The target is a pseudouridylate synthase from Bacteroidota.

Target sequence: MSMDFERLDIKRLIPQQEPFVMVGILHFCDEATTRTSFTIEGDNIFVDNGVFMQAGILENVAQTCAVRQGFLTINQPVRLGFIGAINDFCFSGYLPQVGDTIHTEIDVTAEIGNIIMMEAKVECRQNAIAWGKMKVALME

Starting minibinder: MKKLEKPLVPVYFIDNSDPEEIVDIIEELLDIVENYLKKELGEEGWEELMKTPLGKLFLLARKLVKERRER

In silico complex, binder last:
């Protein structure tokens, strides 16, 4: 029997609360890979003129990283962390419209000390709309 | 008995390798969050929030954007 990730309240895995939550459903998570989806609502704080801005897409990626950490440490209090670097990160230029669902995958590529290196990809309508590398620093 | 530790939550940190476009996007994100929270909490509520650990991380992100722009 596979884990039913979609029954988890994803908001309990991160310290953000509405209206700052930019992840919707956790689809899969292990130490290496995390997949989320998020449906763009018209009242989202990062929606401007009917489209989801790049700031929202970047925050969705950041919060997907936080979901990984929250899930792997689900029996521990939520802690603050930060993204240490965003290398080779690119946007296609397509902005999701209200009603669209974006799908985000992060993959851990290395852990060195307190730094976790990850690759991220965001898709909308089956096309990549953002992708790149990031480093997350864990705080004591 | 299981010890509880809070999971880390990513916040933004700027370094020299980040493209200027990414720094611009992060600054816009910080502006949107600040404007919303000031409206909801008022200036006094905002100032109290900035004294919390989350608020201190927000201020750090602002500082890093400023330092990157001054290079």
């Amino acid at each position: 029997m596979s884990m039913d990730f979609e029954r988890l309240d994803i908001k309990r895995l991160i310290p953000q609360q509405e209206p700052f939550v930019m992840v919707g459903i956790l689809h899969f998570c292990d130490e290496a890979t995390t997949r989320t989806s998020f449906t763009i609502e018209g009242d989202n704080i990062f929606v401007d003129n009917g489209v989801f801005m790049q700031a929202g897409i970047l925050e969705n990626v950041a919060q997907t990283c936080a979901v990984r950490q929250g899930f792997l440490t689900i029996n521990q209090p939520v802690r603050l962390g930060f993204i240490g670097a965003i290398n080779d990160f690119c946007f296609s230029g397509y902005l999701p419209q209200v009603g669209d669902t974006i799908h985000t995958e992060i993959d851990v590529t290395a852990e060195i000390g307190n730094i976790i290196m990850m690759e991220a990809k965001v898709e909308c309508r089956q096309n990549a709309i953002a992708w790149g590398k990031m480093k997350v620093a864990l705080m004591e | 008995m299981k010890k509880l530790e809070k999971p880390l939550v990513p916040v933004y940190f700027i370094d020299n390798s980040d493209p200027e476009e990414i720094v611009d996007i992060i600054e816009e994100l910080l502006d949107i969050v600040e404007n919303y929270l000031k409206k909801e909490l008022g200036e006094e509520g905002w100032e109290e929030l900035m004294k919390t650990p989350l608020g201190k991380l927000f201020l750090l992100a602002r500082k890093l954007v400023k330092e990157r722009r001054e290079r």

Every structure and every effect on binding described here is a computed prediction, not a measurement.

The first step makes two swaps in the binder, P7Q and Y12V. P7 has no steady contact with the target, while Y12, on the binder's strand, rests against target L58, A62 and I83 and hydrogen-bonds to E59. The pair is expected to reduce affinity and is dropped. The binder shifts: Q7 meets target F20, V12 lies against target F82, and binder V11 loses F82. The altered seating of the strand may be the cost, but neither swap can be blamed alone.

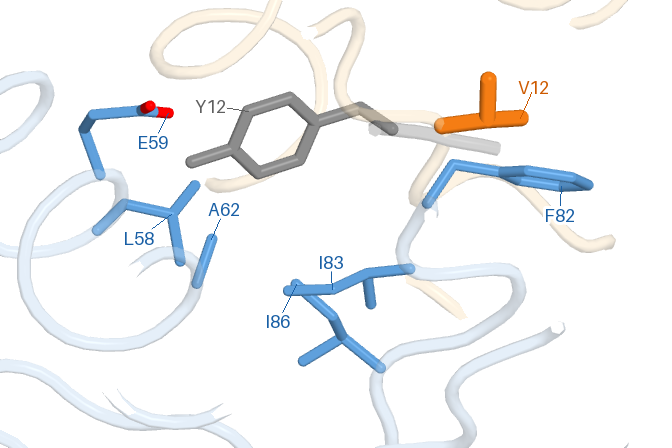
Y12V beside target L58, E59, A62, F82 and I83, with the old side chain gray, the new one orange and target residues blue. In every panel, a dashed line is a polar contact in that particular model; the text follows the consensus of the predictions, so the two can differ.

Next come E5Y and F13I. Binder E5 has no lasting contact; F13 touches target F82 and G84 and forms a backbone hydrogen bond with I83. Predicted affinity hardly moves, so the starting design stays. Y5 finds no partner, and I13 keeps F82 and the backbone bond. A smaller hydrophobic side chain seems sufficient here.

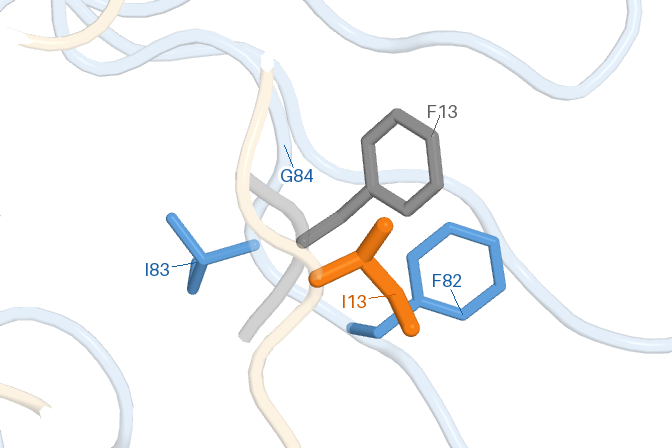
F13I with target F82, I83 and G84.

L4D changes a loop residue with no steady contact, and L57K replaces a leucine in the binder's third helix that leans on target M139. Affinity is expected to stay about level, and neither swap is kept. K57 lies against target F82 instead, perhaps because lysine's long hydrocarbon stem can partly stand in for leucine.

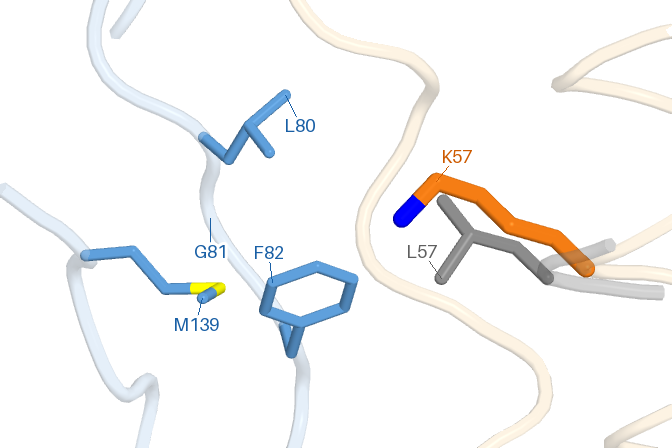
L57K near target L80, F82 and M139.

E5L and K6Y alter two binder loop residues, neither in regular contact with the target. No real change in affinity is expected, and both are set aside. The binder shifts and Y6 reaches target P15, a contact that brings no evident benefit.

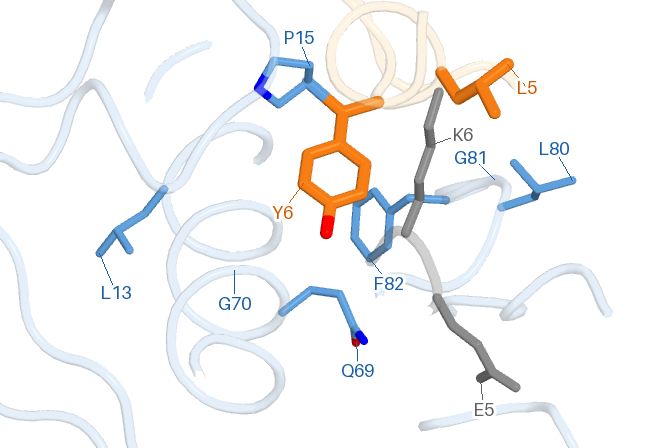
K6Y and E5L near target P15, L80 and F82, with the old binder laid onto the new pose.

K63E reverses a charge in the binder's third helix, at a position without a target partner. The expected affinity is much the same, and the swap is not retained. The glutamate makes no steady contact either, which probably explains the indifference.

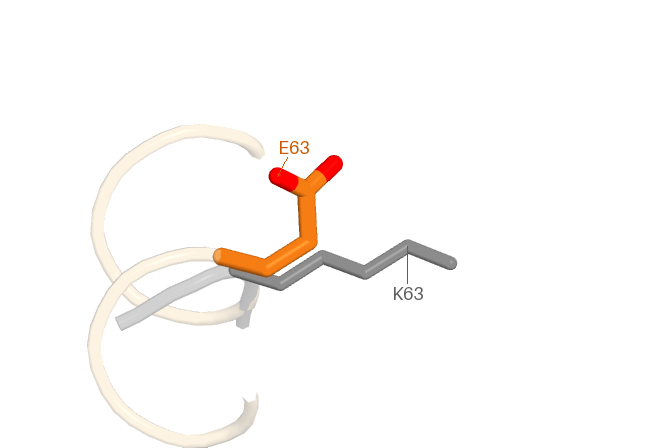
K63E, with no target residue close enough to draw.

Y12A removes the binder ring that touches target L58, A62 and I83 and hydrogen-bonds to E59. This is expected to enhance affinity, and it gives the best design so far. A12 touches only I83, but the binder resettles: its P10 gains target F20, I26 gains I86, and I32 gains M53, while F13 loses G84 and I22 loses F89. The tyrosine may have been holding the binder away from a better fit. Valine, tried with P7Q, brought no such benefit, so merely shrinking this side chain may not be enough.

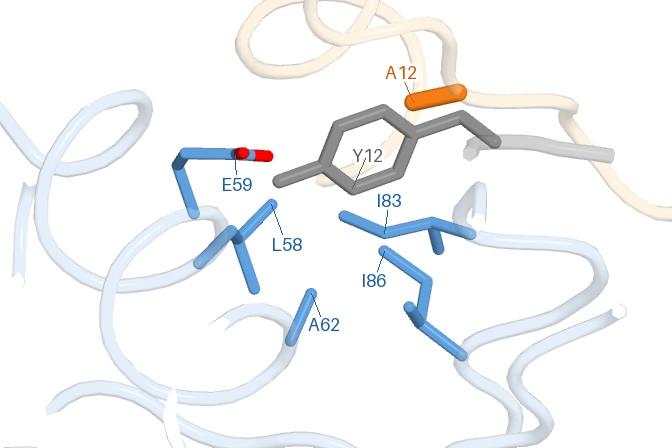
Y12A with target L58, E59, A62, I83 and I86.

On this new background come V9L, F13L and E27D. Of the three binder residues, only F13 steadily engages the target, through F82 and the backbone bond to I83. Together the swaps are expected to enhance affinity, and all three pass into the best design so far. L13 keeps both interactions, L9 and D27 make no steady contacts, and binder L54 loses target L80. These contacts do not explain the gain, and no single swap can take the credit.

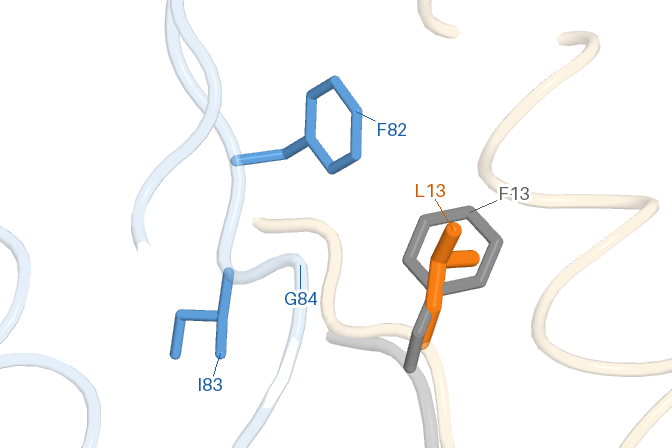
F13L with target F82, I83 and G84.

The following step pairs L13E with L29P. Binder L13 holds target F82 and I83, and L29, in the first helix, sits against target F46 and A55. A large loss of affinity is expected, and the pair is discarded. No reliable bound arrangement emerges, so new contacts cannot be read. Either swap could be responsible: glutamate brings charge to a hydrophobic contact, and proline, lacking a backbone NH, tends to break a helix.

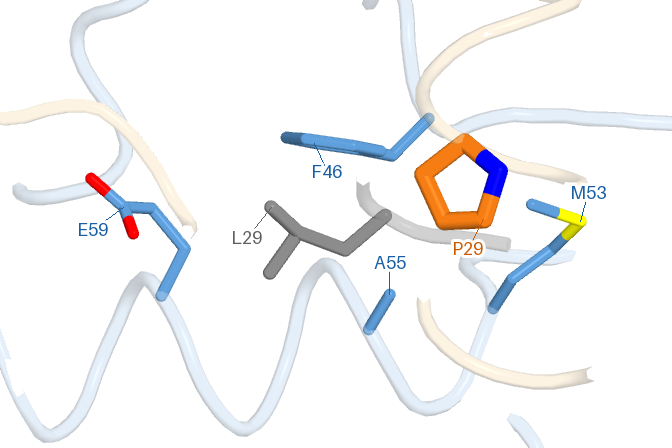
The site of L29P, with target F46, M53, A55 and E59.

D15A and I22Y change a binder aspartate that grazes target N87 and an isoleucine that rests on target I86. They are expected to reduce affinity sharply and are not kept. A15 just brushes target G84, while Y22 touches I86 and F89 and hydrogen-bonds to the F89 backbone. However, the binder shifts, and its L8, P10 and V11 lose target P15, F20 and F82, respectively. Accommodating the larger ring may cost more elsewhere than it gains locally, though D15A could contribute.

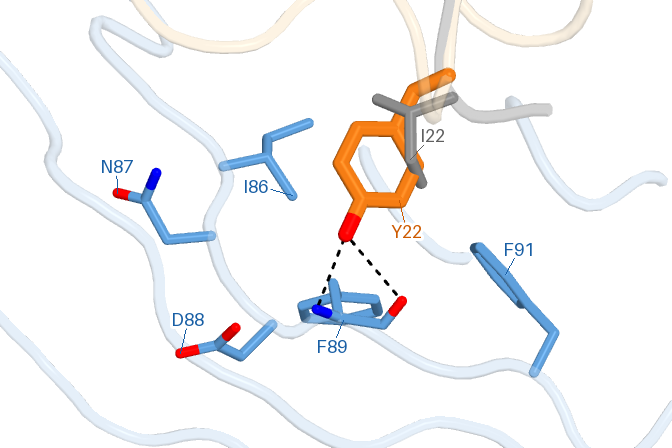
I22Y with target I86, F89 and F91.

Now L13E is combined with L37R. Binder L13 contacts target F82 and I83, and L37 lies on target F20. Expected affinity falls steeply, so the best design so far stands. R37 still touches F20, but E13 moves to target G84 and forms its backbone bond with I86, and binder V11 loses its bond to I83. The strand appears to have slipped out of register. Both designs containing L13E fare badly, which suggests that position 13 needs a hydrophobic residue, although the swap is never tested alone.

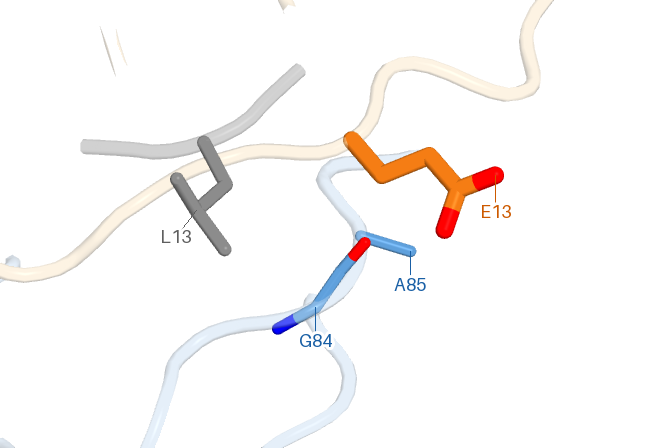
L13E by target G84 and A85, with the old binder laid onto the new pose.

Another step brings E5Y, P7A and I26M. Binder E5 and P7 only skim target Q17, while I26 sits against target I86. The trio is expected to reduce affinity greatly and is left behind. Y5 has no steady partner, A7 touches target Q16 and Q17, and M26 keeps I86, but binder L8 and P10 lose target P15 and F20. Proline's rigidity may have helped position this loop, although the methionine could also be at fault.

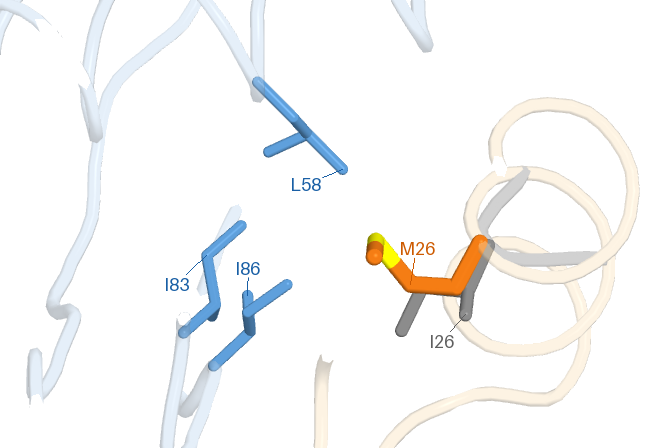
I26M with target L58, I83 and I86.

L8A trims a binder leucine that touches target P15, Q16 and L80, and A61G changes a third-helix residue with no steady contact. Enhanced affinity is expected, making this the best design so far. A8 retains only P15, and G61 has no partner. Elsewhere, binder D15 settles on target A85, D18 hydrogen-bonds to the backbone of target I86, and L54 regains target L80. Removing bulk may let other parts of the binder sit closer, but the two effects cannot be separated.

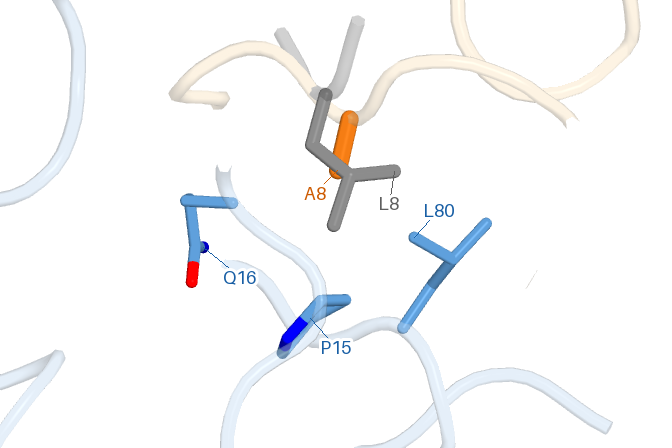
L8A with target P15, Q16 and L80.

D18E lengthens the binder residue that hydrogen-bonds to the backbone of target I86. Affinity is expected to be essentially unchanged, and aspartate stays. E18 keeps the bond and also leans on I86, while binder D15 loses target A85. Either acidic side chain seems able to serve.

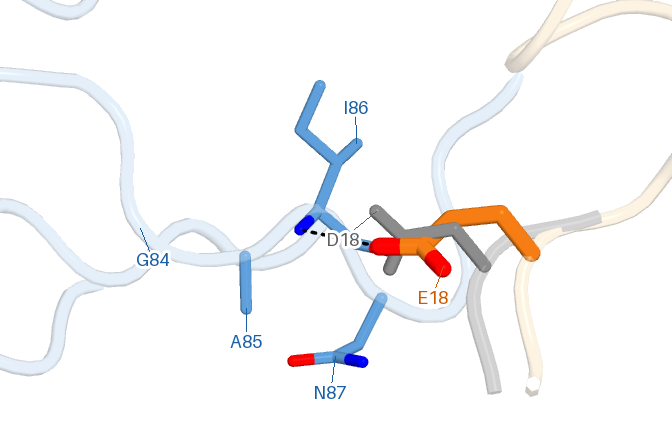
D18E with target G84, A85, I86 and N87.

L4A shortens a binder loop residue that has no lasting contact. It makes little difference to predicted affinity and is not adopted. A4 merely brushes target Q17, probably too lightly to matter.

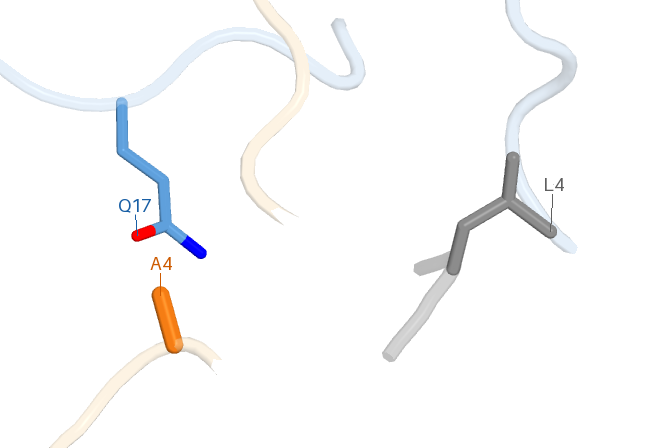
L4A near target Q17, with the old binder laid onto the new pose.

K2G removes a side chain near the binder's N-terminus that does not engage the target. Expected affinity holds steady, and lysine is retained. Glycine makes no steady contact either, consistent with this tip lying outside the interface.

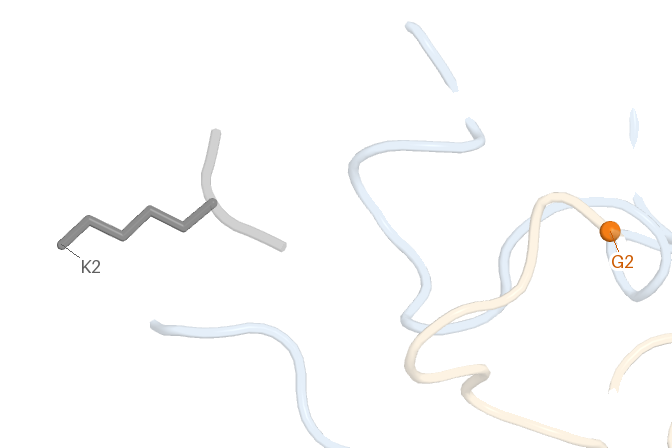
K2G, with the old binder laid onto the new pose and no target residue near enough to draw.

K2D changes the same binder lysine, this time alongside I25Q. Binder I25, in the first helix, nestles among target Q54, A55, L58 and F91. The pair is expected to reduce affinity severely and is dropped. No dependable bound structure results. Since position 2 tolerated glycine, the likelier cause is placing a polar amide in a largely hydrophobic pocket.

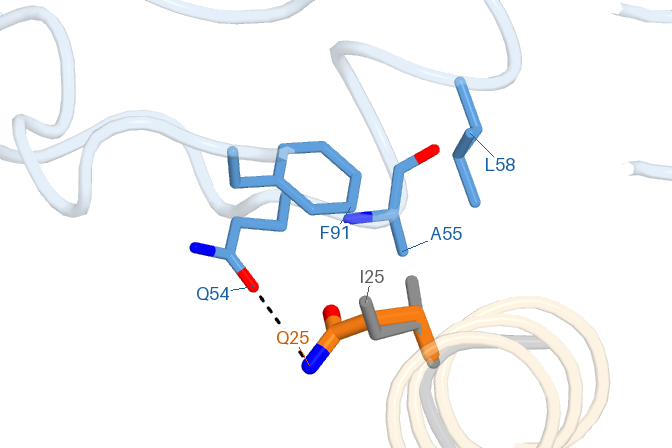
The site of I25Q, with target Q54, A55, L58 and F91.

L9V restores valine where the binder's leucine lightly touches target F20, and I25F puts a ring in place of the isoleucine held by target Q54, A55, L58 and F91. A large drop in affinity is expected, and neither swap is carried forward. V9 has no steady contact. F25 keeps Q54 and F91 but loses A55 and L58, while binder I32 and L54 lose target M53 and M139. The pocket seems to select for shape as well as hydrophobicity, although undoing V9L may share the blame.

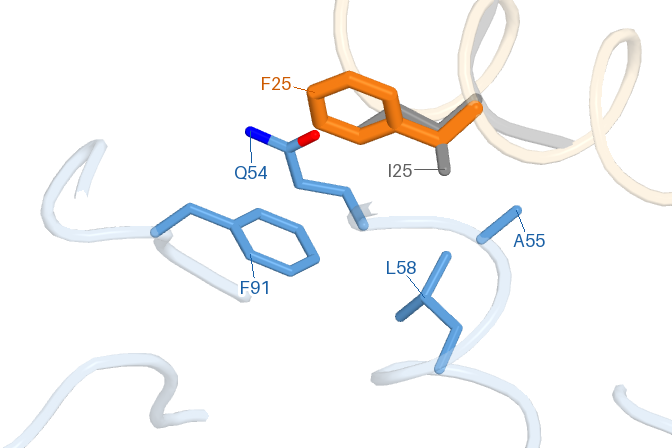
I25F with target Q54, A55, L58 and F91.

The best design overall carries L8A, V9L, Y12A, F13L, E27D and A61G. It is expected to bind far more strongly than the starting design, and its interface is predicted with confidence.

Final minibinder: MKKLEKPALPVALIDNSDPEEIVDIIDELLDIVENYLKKELGEEGWEELMKTPLGKLFLLGRKLVKERRER

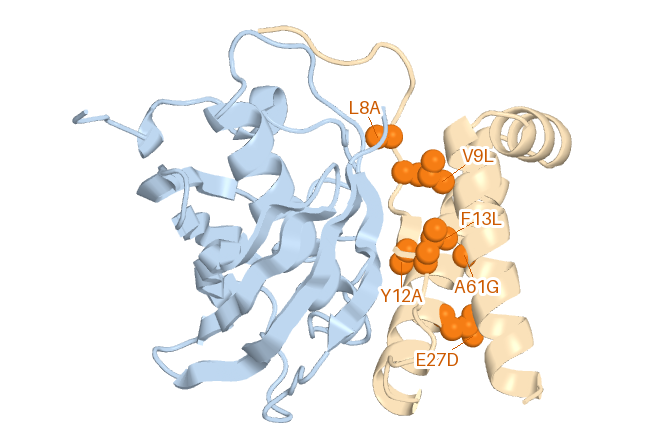
The whole final complex, with the target pale blue, the binder pale orange and side chains that differ from the start as orange spheres.

For this target, the predictions favor a binder strand whose V11 and L13 form backbone bonds with target I83 and lay hydrophobic side chains on F82. Between them, position 12 does best as alanine, the clearest gain from a single swap. In the adjoining binder loop, S17 hydrogen-bonds to target N87, and either aspartate or glutamate at 18 reaches the backbone of target I86.

The favored first helix presents a hydrophobic face. Binder I25 fits among target Q54, A55, L58 and F91, I22 and I26 cover I86, and L29 and I32 meet the patch around F46. Binder V33, Y36 and L37 gather at target F20, and L54 and L57 in the third helix lie against target M139, though several of these positions were never varied. Small residues at binder 8 and 61 are favored as a pair, while positions 2, 4, 5 and 63 appear tolerant.

The predictions argue against charge at binder position 13, proline at 29, tyrosine at 22, and glutamine or phenylalanine at 25, with the caution that each was tried alongside another swap. Overall, they favor compact hydrophobic side chains that let the strand and helices sit on the target together.